Fitting a minibinder to the edge of a ribonuclease P protein sheet

The ribonuclease P protein component from Kallipyga posed a mixed chemical problem. Its binding site offered the edge of a beta sheet, with backbone groups available for hydrogen bonding, next to an exposed aromatic ring and several positively charged side chains. A partner had to cover the greasy parts without stranding the polar ones.

The target sequence was: MDGKQTWPQEVRLRKNEDFNRVYRKGKSAFNRDFQIVGCKNSGGSTRFGISLSKKFGKAHDRNRMKRQIKEIIRQNRESFPRGFDFVILPRLKAKEQNYQWLEKSLFHCLSFWSPKKQ

The starting binder, 68 residues long, was: QESLKEEVKKIMKEMIEARKAGKKASRSTRRLFRNLLDELSSSPDAVVVIDNPKEFAAILEEVEEDDD

Modelled complex:
């Protein structure tokens, strides 16, 4: 499946109206590497959008960050909070981090929407 | 850490008002906000909930772009 692996469409936020709804109704959580805006959806499946400004870096920096985040999501499909739409906004500091750090940091930021044991 | 979250919210309101007026907040205000965010994000419990997500994203970009 090399070269044919894409982020599945049911996992992707695609329409501007969906991004705008998440921004309007969602809550923002942030840590060192990410701001994530999340809001419940009515469809049941969790979806992700990635928003990177040109201030983040050159095109190759932005594309590398997108690829890393997409791979984190692909590798951890069962571990995300269910029934949410998320917009992931990598902060500038995230550009300096490797995959393992980004994975840990992304889940740390998402913990706001995770069920608590207590 | 609750006082840090309240201080971030207060300064964020100031920065939103400046943006509505077509201005940046003062250099000292932007530096203070950046330092507060860094302090919040270094804590083990640092997942901070912020209202106005789109405005917050714009403000984050503004302060991360600024010189130190």
């Amino acid at each position: 499946m090399d070269g044919k692996q894409t982020w599945p469409q049911e996992v992707r936020l695609r329409k501007n109206e969906d991004f705008n709804r998440v921004y309007r109704k969602g809550k923002s959580a942030f840590n060192r590497d990410f701001q994530i805006v999340g809001c419940k959806n009515s469809g049941g499946s969790t979806r992700f959008g990635i928003s990177l400004s040109k201030k983040f870096g050159k095109a190759h920096d932005r594309n590398r960050m997108k690829r890393q985040i997409k791979e984190i999501i692909r590798q951890n499909r069962e571990s995300f909070p269910r029934g949410f739409d998320f917009v992931i906004l990598p902060r500038l500091k995230a550009k300096e981090q490797n995959y393992q750090w980004l994975e840990k940091s992304l889940f740390h930021c998402l913990s706001f929407w995770s069920p608590k044991k207590q | 850490q609750e006082s840090l979250k309240e201080e971030v919210k207060k300064i964020m309101k100031e920065m939103i008002e400046a943006r509505k007026a077509g201005k940046k907040a003062s250099r000292s205000t932007r530096r203070l906000f950046r330092n507060l965010l860094d302090e919040l994000s270094s804590s083990p419990d640092a997942v901070v909930v912020i209202d106005n997500p789109k405005e917050f994203a714009a403000i984050l970009e503004e302060v991360e772009e600024d010189d130190d």

This binder laid a short strand along the target's S28 to F30, with a helix on either side. Each mutant was compared with the baseline, the best design up to that point. All structures and binding effects were computed rather than measured, so they may be mistaken.

The first mutation was V48H, in the binder's strand, where valine paired backbones with the target's F30 and lay against its ring. Predicted binding was much stronger, and this mutant became the baseline. Histidine kept both contacts, while the binder's S41 gained the target's F30 and R91, and its P44 moved a backbone hydrogen bond from the target's H108 to N31. The benefit may have come from reseating that loop.

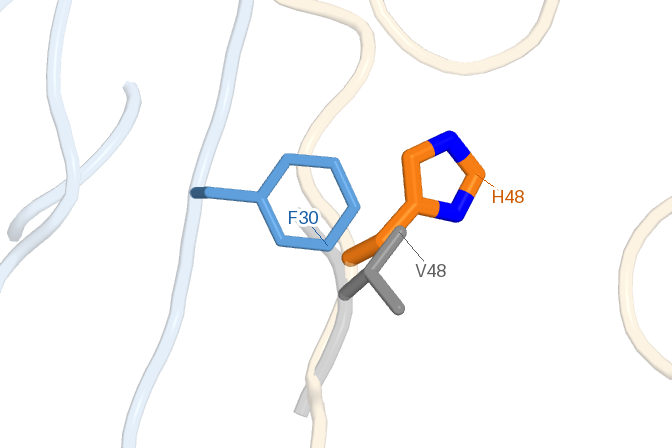
V48H beside the target's F30, with the old side chain in gray, the new one in orange and target residues in blue. Only one of the repeated predictions is pictured each time, with dashes for its possible hydrogen bonds; some don't hold up in repeat predictions, and the text doesn't count them.

L37I+E65T changed a leucine resting on the target's F30 and a glutamate that formed a salt bridge with the target's K55. The pair was predicted to boost binding and was carried forward. Isoleucine still covered F30, threonine touched K55 without the charge pairing, and the binder's E61 also settled against K55. That salt bridge seemed dispensable, though neither mutation could be credited alone.

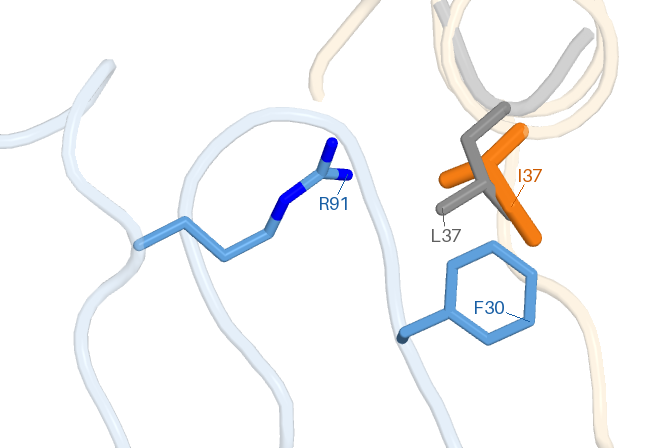
L37I with the target's F30 and R91.

A46S+F56Y added hydroxyls to a loop alanine that grazed the target's F30 and N31 and to a phenylalanine seated against its F30 and Q35. This mutant was predicted to bind far worse. Tyrosine kept the same partners, but the binder's P44 lost the target's N31, W101 and S105. Either hydroxyl may have disturbed the fit.

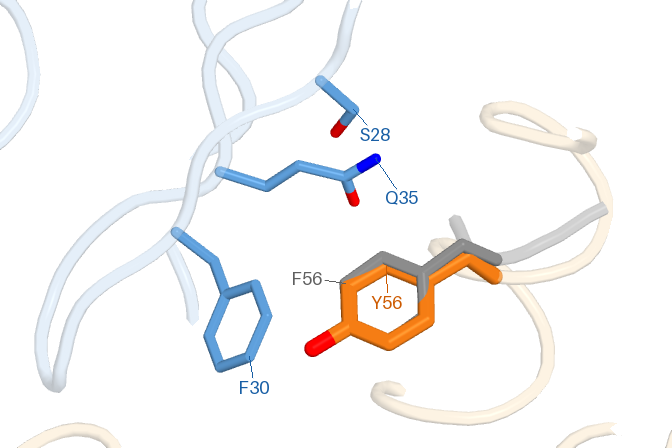
F56Y with the target's S28, F30 and Q35.

In P53A+E64K, the original proline sat against the target's S28 and V37 and made a backbone hydrogen bond to Q35, while the glutamate paired with the target's R91. Predicted binding was much weaker. No reliable bound arrangement emerged, so contacts could not explain it. Losing proline's rigidity and placing a positive charge near arginine were both plausible costs.

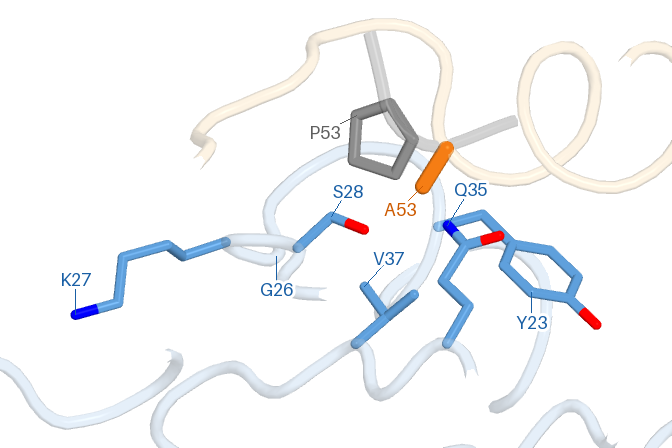
P53A with target residues including S28, Q35 and V37.

D45G removed a loop side chain that leaned on the target's H108. It was predicted to diminish binding sharply. Glycine hardly reached H108, and the binder's S41 and P44 both let go of the target's N31. The aspartate probably helped hold the loop in shape.

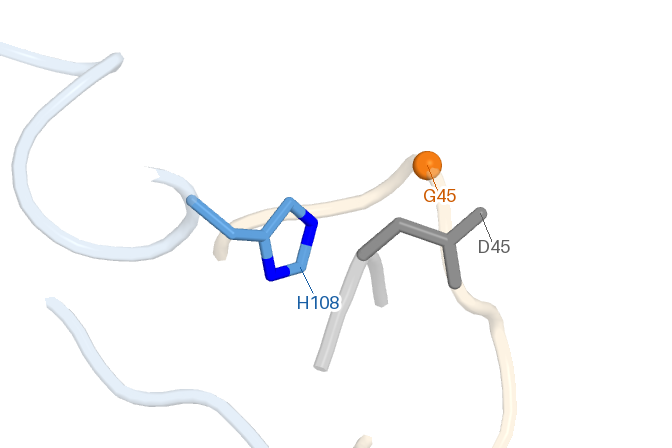
D45G beside the target's H108.

S41W replaced a small loop serine that touched the target's F30 and N31 and hydrogen-bonded to its R91. The mutant was predicted to bind much more weakly. Tryptophan lay against N31 and R32 instead, and the binder's D38 lost its salt bridge to R91. The large ring likely could not fit where serine had.

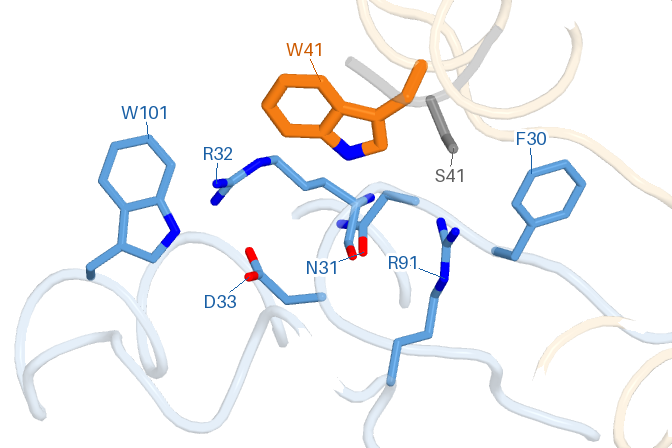
S41W with target residues including F30, N31, R32 and R91.

I50M+F56A altered two residues that covered the target's F30, with the isoleucine also pairing backbones with S28 and the phenylalanine touching Q35. Predicted binding was far weaker. Methionine preserved the isoleucine's contacts, whereas alanine left F30 and only brushed Q35. Lost aromatic packing was a likely cause, although methionine's flexibility could have contributed.

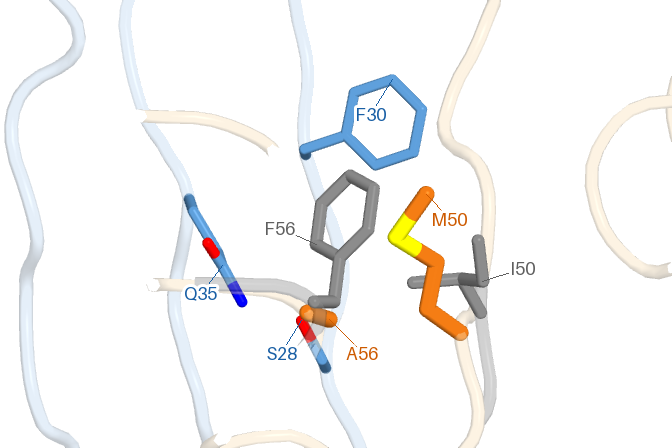
I50M+F56A with the target's S28, F30 and Q35.

S43W+E64D enlarged a serine at the fringe of the target's N31 and R32 and shortened the glutamate paired with its R91. Together they were predicted to diminish binding greatly. Aspartate kept the salt bridge, but tryptophan found no lasting partner, and the binder's S41 and P44 each lost a contact. The extra bulk may have displaced the loop.

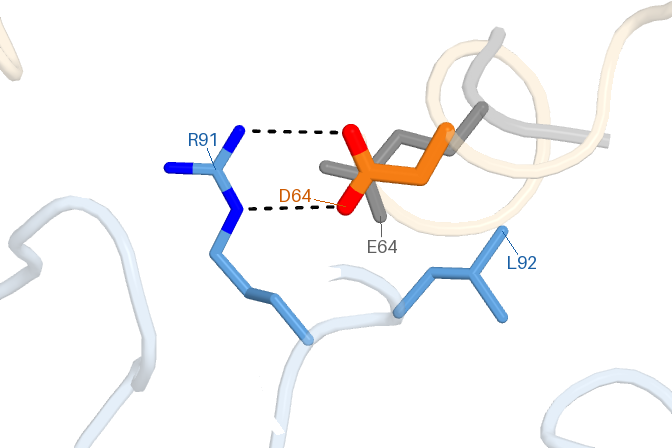
E64D with the target's R91 and L92.

D38E+V47A involved an aspartate bridging the target's R91 and K93 and a valine nestled against its H108 and C109. This design was predicted to bind much worse. Glutamate turned to the target's R32, and alanine merely skimmed its F112. Two anchors had gone at once, and either loss could have mattered.

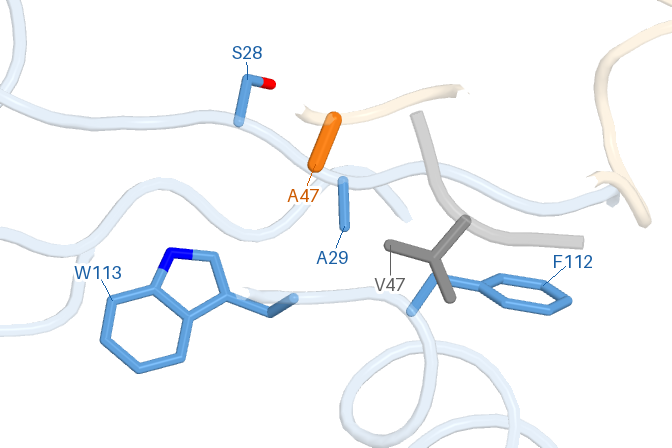
V47A, with the old binder laid onto the new pose, near the target's S28, A29, F112 and W113.

D45E+K54V lengthened the aspartate on the target's H108 and replaced a lysine lying against its Y23. Predicted binding was again much weaker. Valine still met Y23, while glutamate scarcely touched H108. That echoed D45G and suggested that negative charge alone was not enough at position 45, though the valine could have shared the blame.

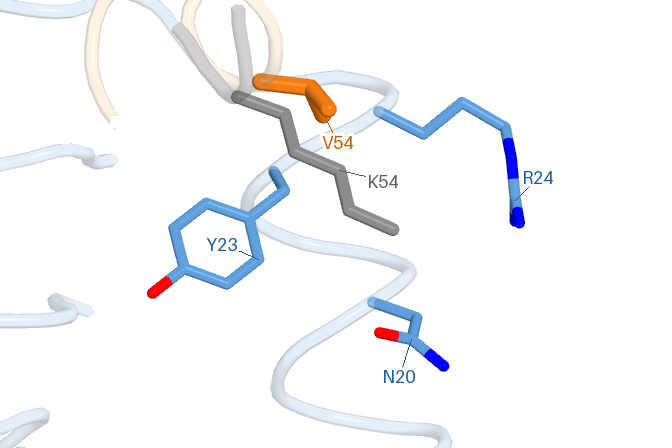
K54V with the target's N20, Y23 and R24.

S41N+E61Q put amides in place of the serine bonded to the target's R91 and a glutamate that hydrogen-bonded to the target's S53 and touched its K55. The combination was predicted to bind far more weakly. Both hydrogen bonds survived, but glutamine left K55 and the binder's D38 parted from R91. Crowding at position 41 or lost charge at 61 could have been responsible.

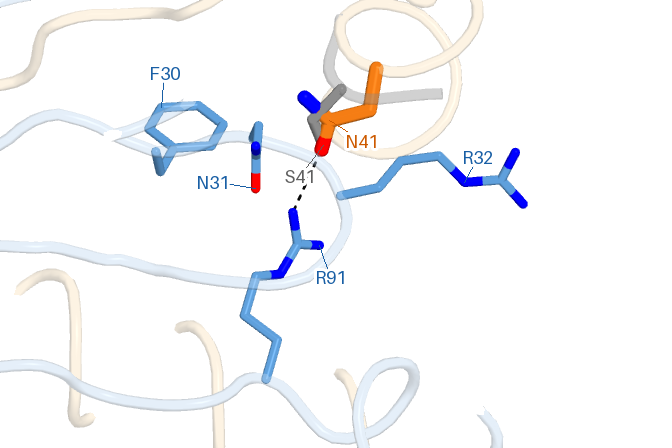
S41N with the target's F30, N31, R32 and R91.

S41T added just a methyl group to the serine beside the target's F30, N31 and R91. It was predicted to diminish binding. Threonine gained a backbone hydrogen bond to the target's R32 but lost the bond to R91, and the binder's P44 released N31. Even a little extra bulk appeared to shift this loop.

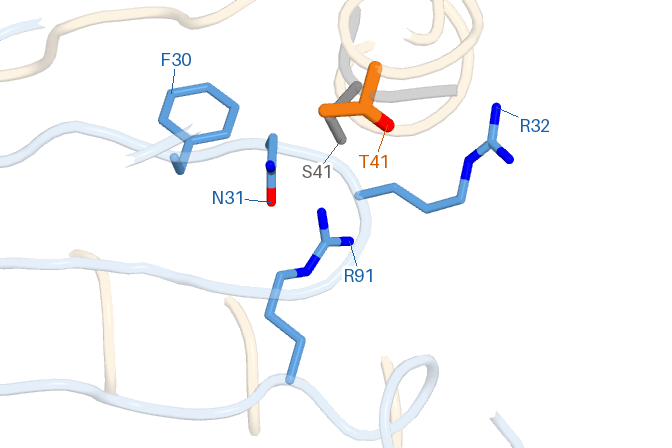
S41T with the target's F30, N31, R32 and R91.

V47W+I50K changed the valine against the target's H108 and C109 and the isoleucine that paired with its S28 and covered F30. Predicted binding was far weaker. Neither replacement made more than glancing contact, and the binder's V49 took over the backbone pairing with S28. The strand had apparently slipped out of register, perhaps unable to accommodate the ring or the charge.

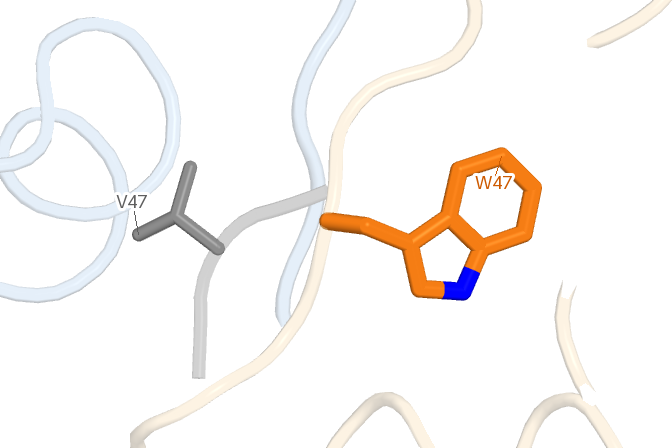
V47W, with the old binder laid onto the new pose and no target residue near enough to draw.

S41T+V49H revisited the serine next to the target's R91 and also replaced a strand valine resting on its F112. The mutant was predicted to bind worse. Histidine kept F112 and added a hydrogen bond to the target's S28 backbone, but threonine again missed R91. The new bond did not appear to offset the disturbed loop.

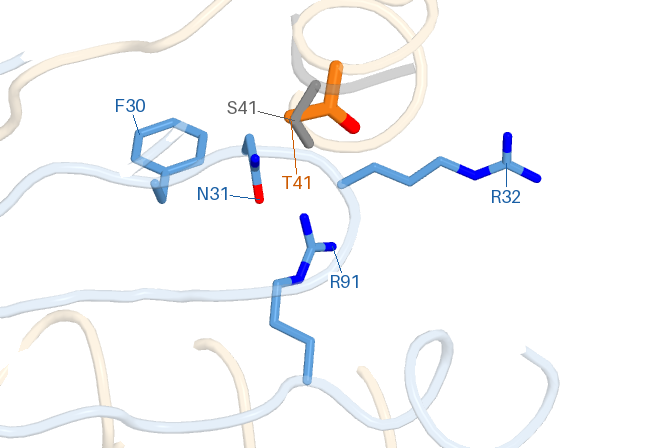
S41T, from the double mutant, with the target's F30, N31, R32 and R91.

E64R reversed the charge of the glutamate paired with the target's R91. Predicted binding was weaker. Arginine swung to the target's K55, lying against it and hydrogen-bonding to its backbone. Those contacts probably did not repay the lost salt bridge in such a positive neighborhood.

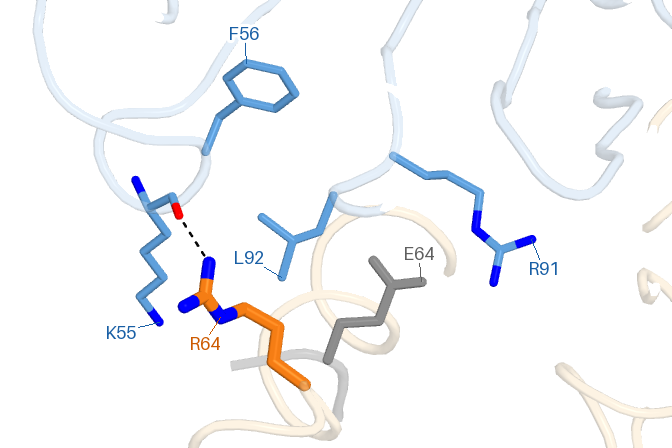
E64R with the target's K55, F56, R91 and L92.

H48L replaced the histidine that touched the target's F30 and paired with its backbone. It was predicted to diminish binding strongly. Leucine still touched F30 but lost the backbone bond, and the binder's P44 returned from the target's N31 to H108, as it had sat with valine. Histidine's flat, polar ring seemed to support a loop arrangement that neither aliphatic residue did.

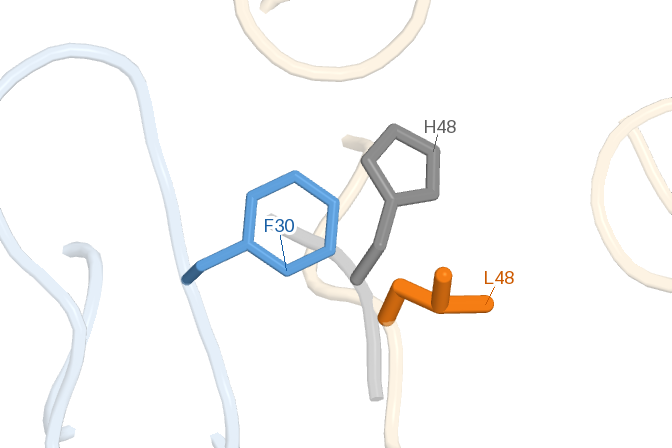
H48L beside the target's F30.

P44I replaced the loop proline that rested on the target's W101 and S105 and made a backbone hydrogen bond to N31. This mutant was predicted to bind more weakly. Isoleucine kept all three and added the target's K104 and H108, but the binder's V47 lost H108. The broader contact may have cost rigidity and displaced a neighbor.

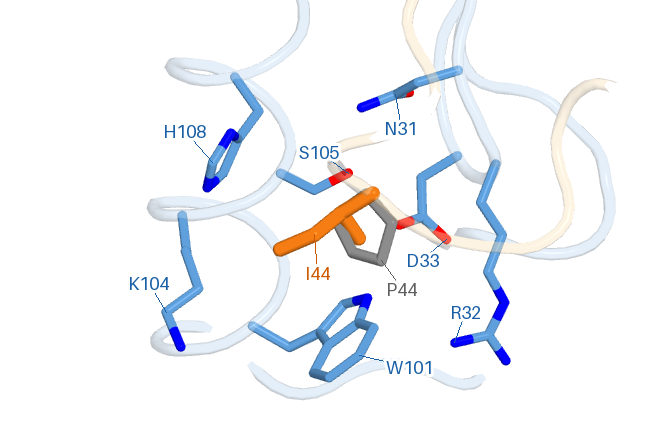
P44I with target residues including N31, W101, K104, S105 and H108.

The best design overall was L37I+V48H+E65T, predicted to bind much more tightly than the starting binder.

Its sequence was: QESLKEEVKKIMKEMIEARKAGKKASRSTRRLFRNLIDELSSSPDAVHVIDNPKEFAAILEEVETDDD

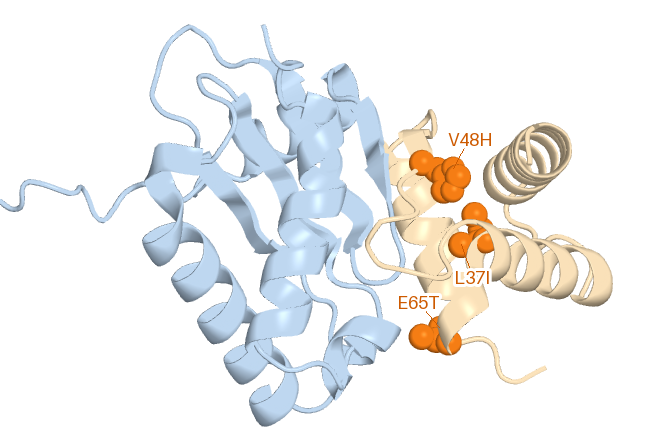
The final complex, with the target in pale blue, the binder in pale orange and side chains differing from the start as orange spheres.

The predictions favored a binder strand paired with the target's S28 and F30 through positions 50 and 48, with histidine at 48 preferred over valine or leucine. The binder's I37, I50 and F56 surrounded F30 with nonpolar surface, V49 covered the target's F112, and P53 sat on its V37, although these positions were varied only in combination.

In the loop, the predictions favored a small serine at 41, proline at 44 and aspartate at 45, with V47 against the target's H108 and C109. Acidic residues at binder positions 38, 61 and 64 complemented the target's R91, K93 and K55, while 65 could do without a charge. The changes to avoid, on these predictions, were added bulk or flexibility in the loop, positive charge facing R91, and substitutions that broke the strand pairing.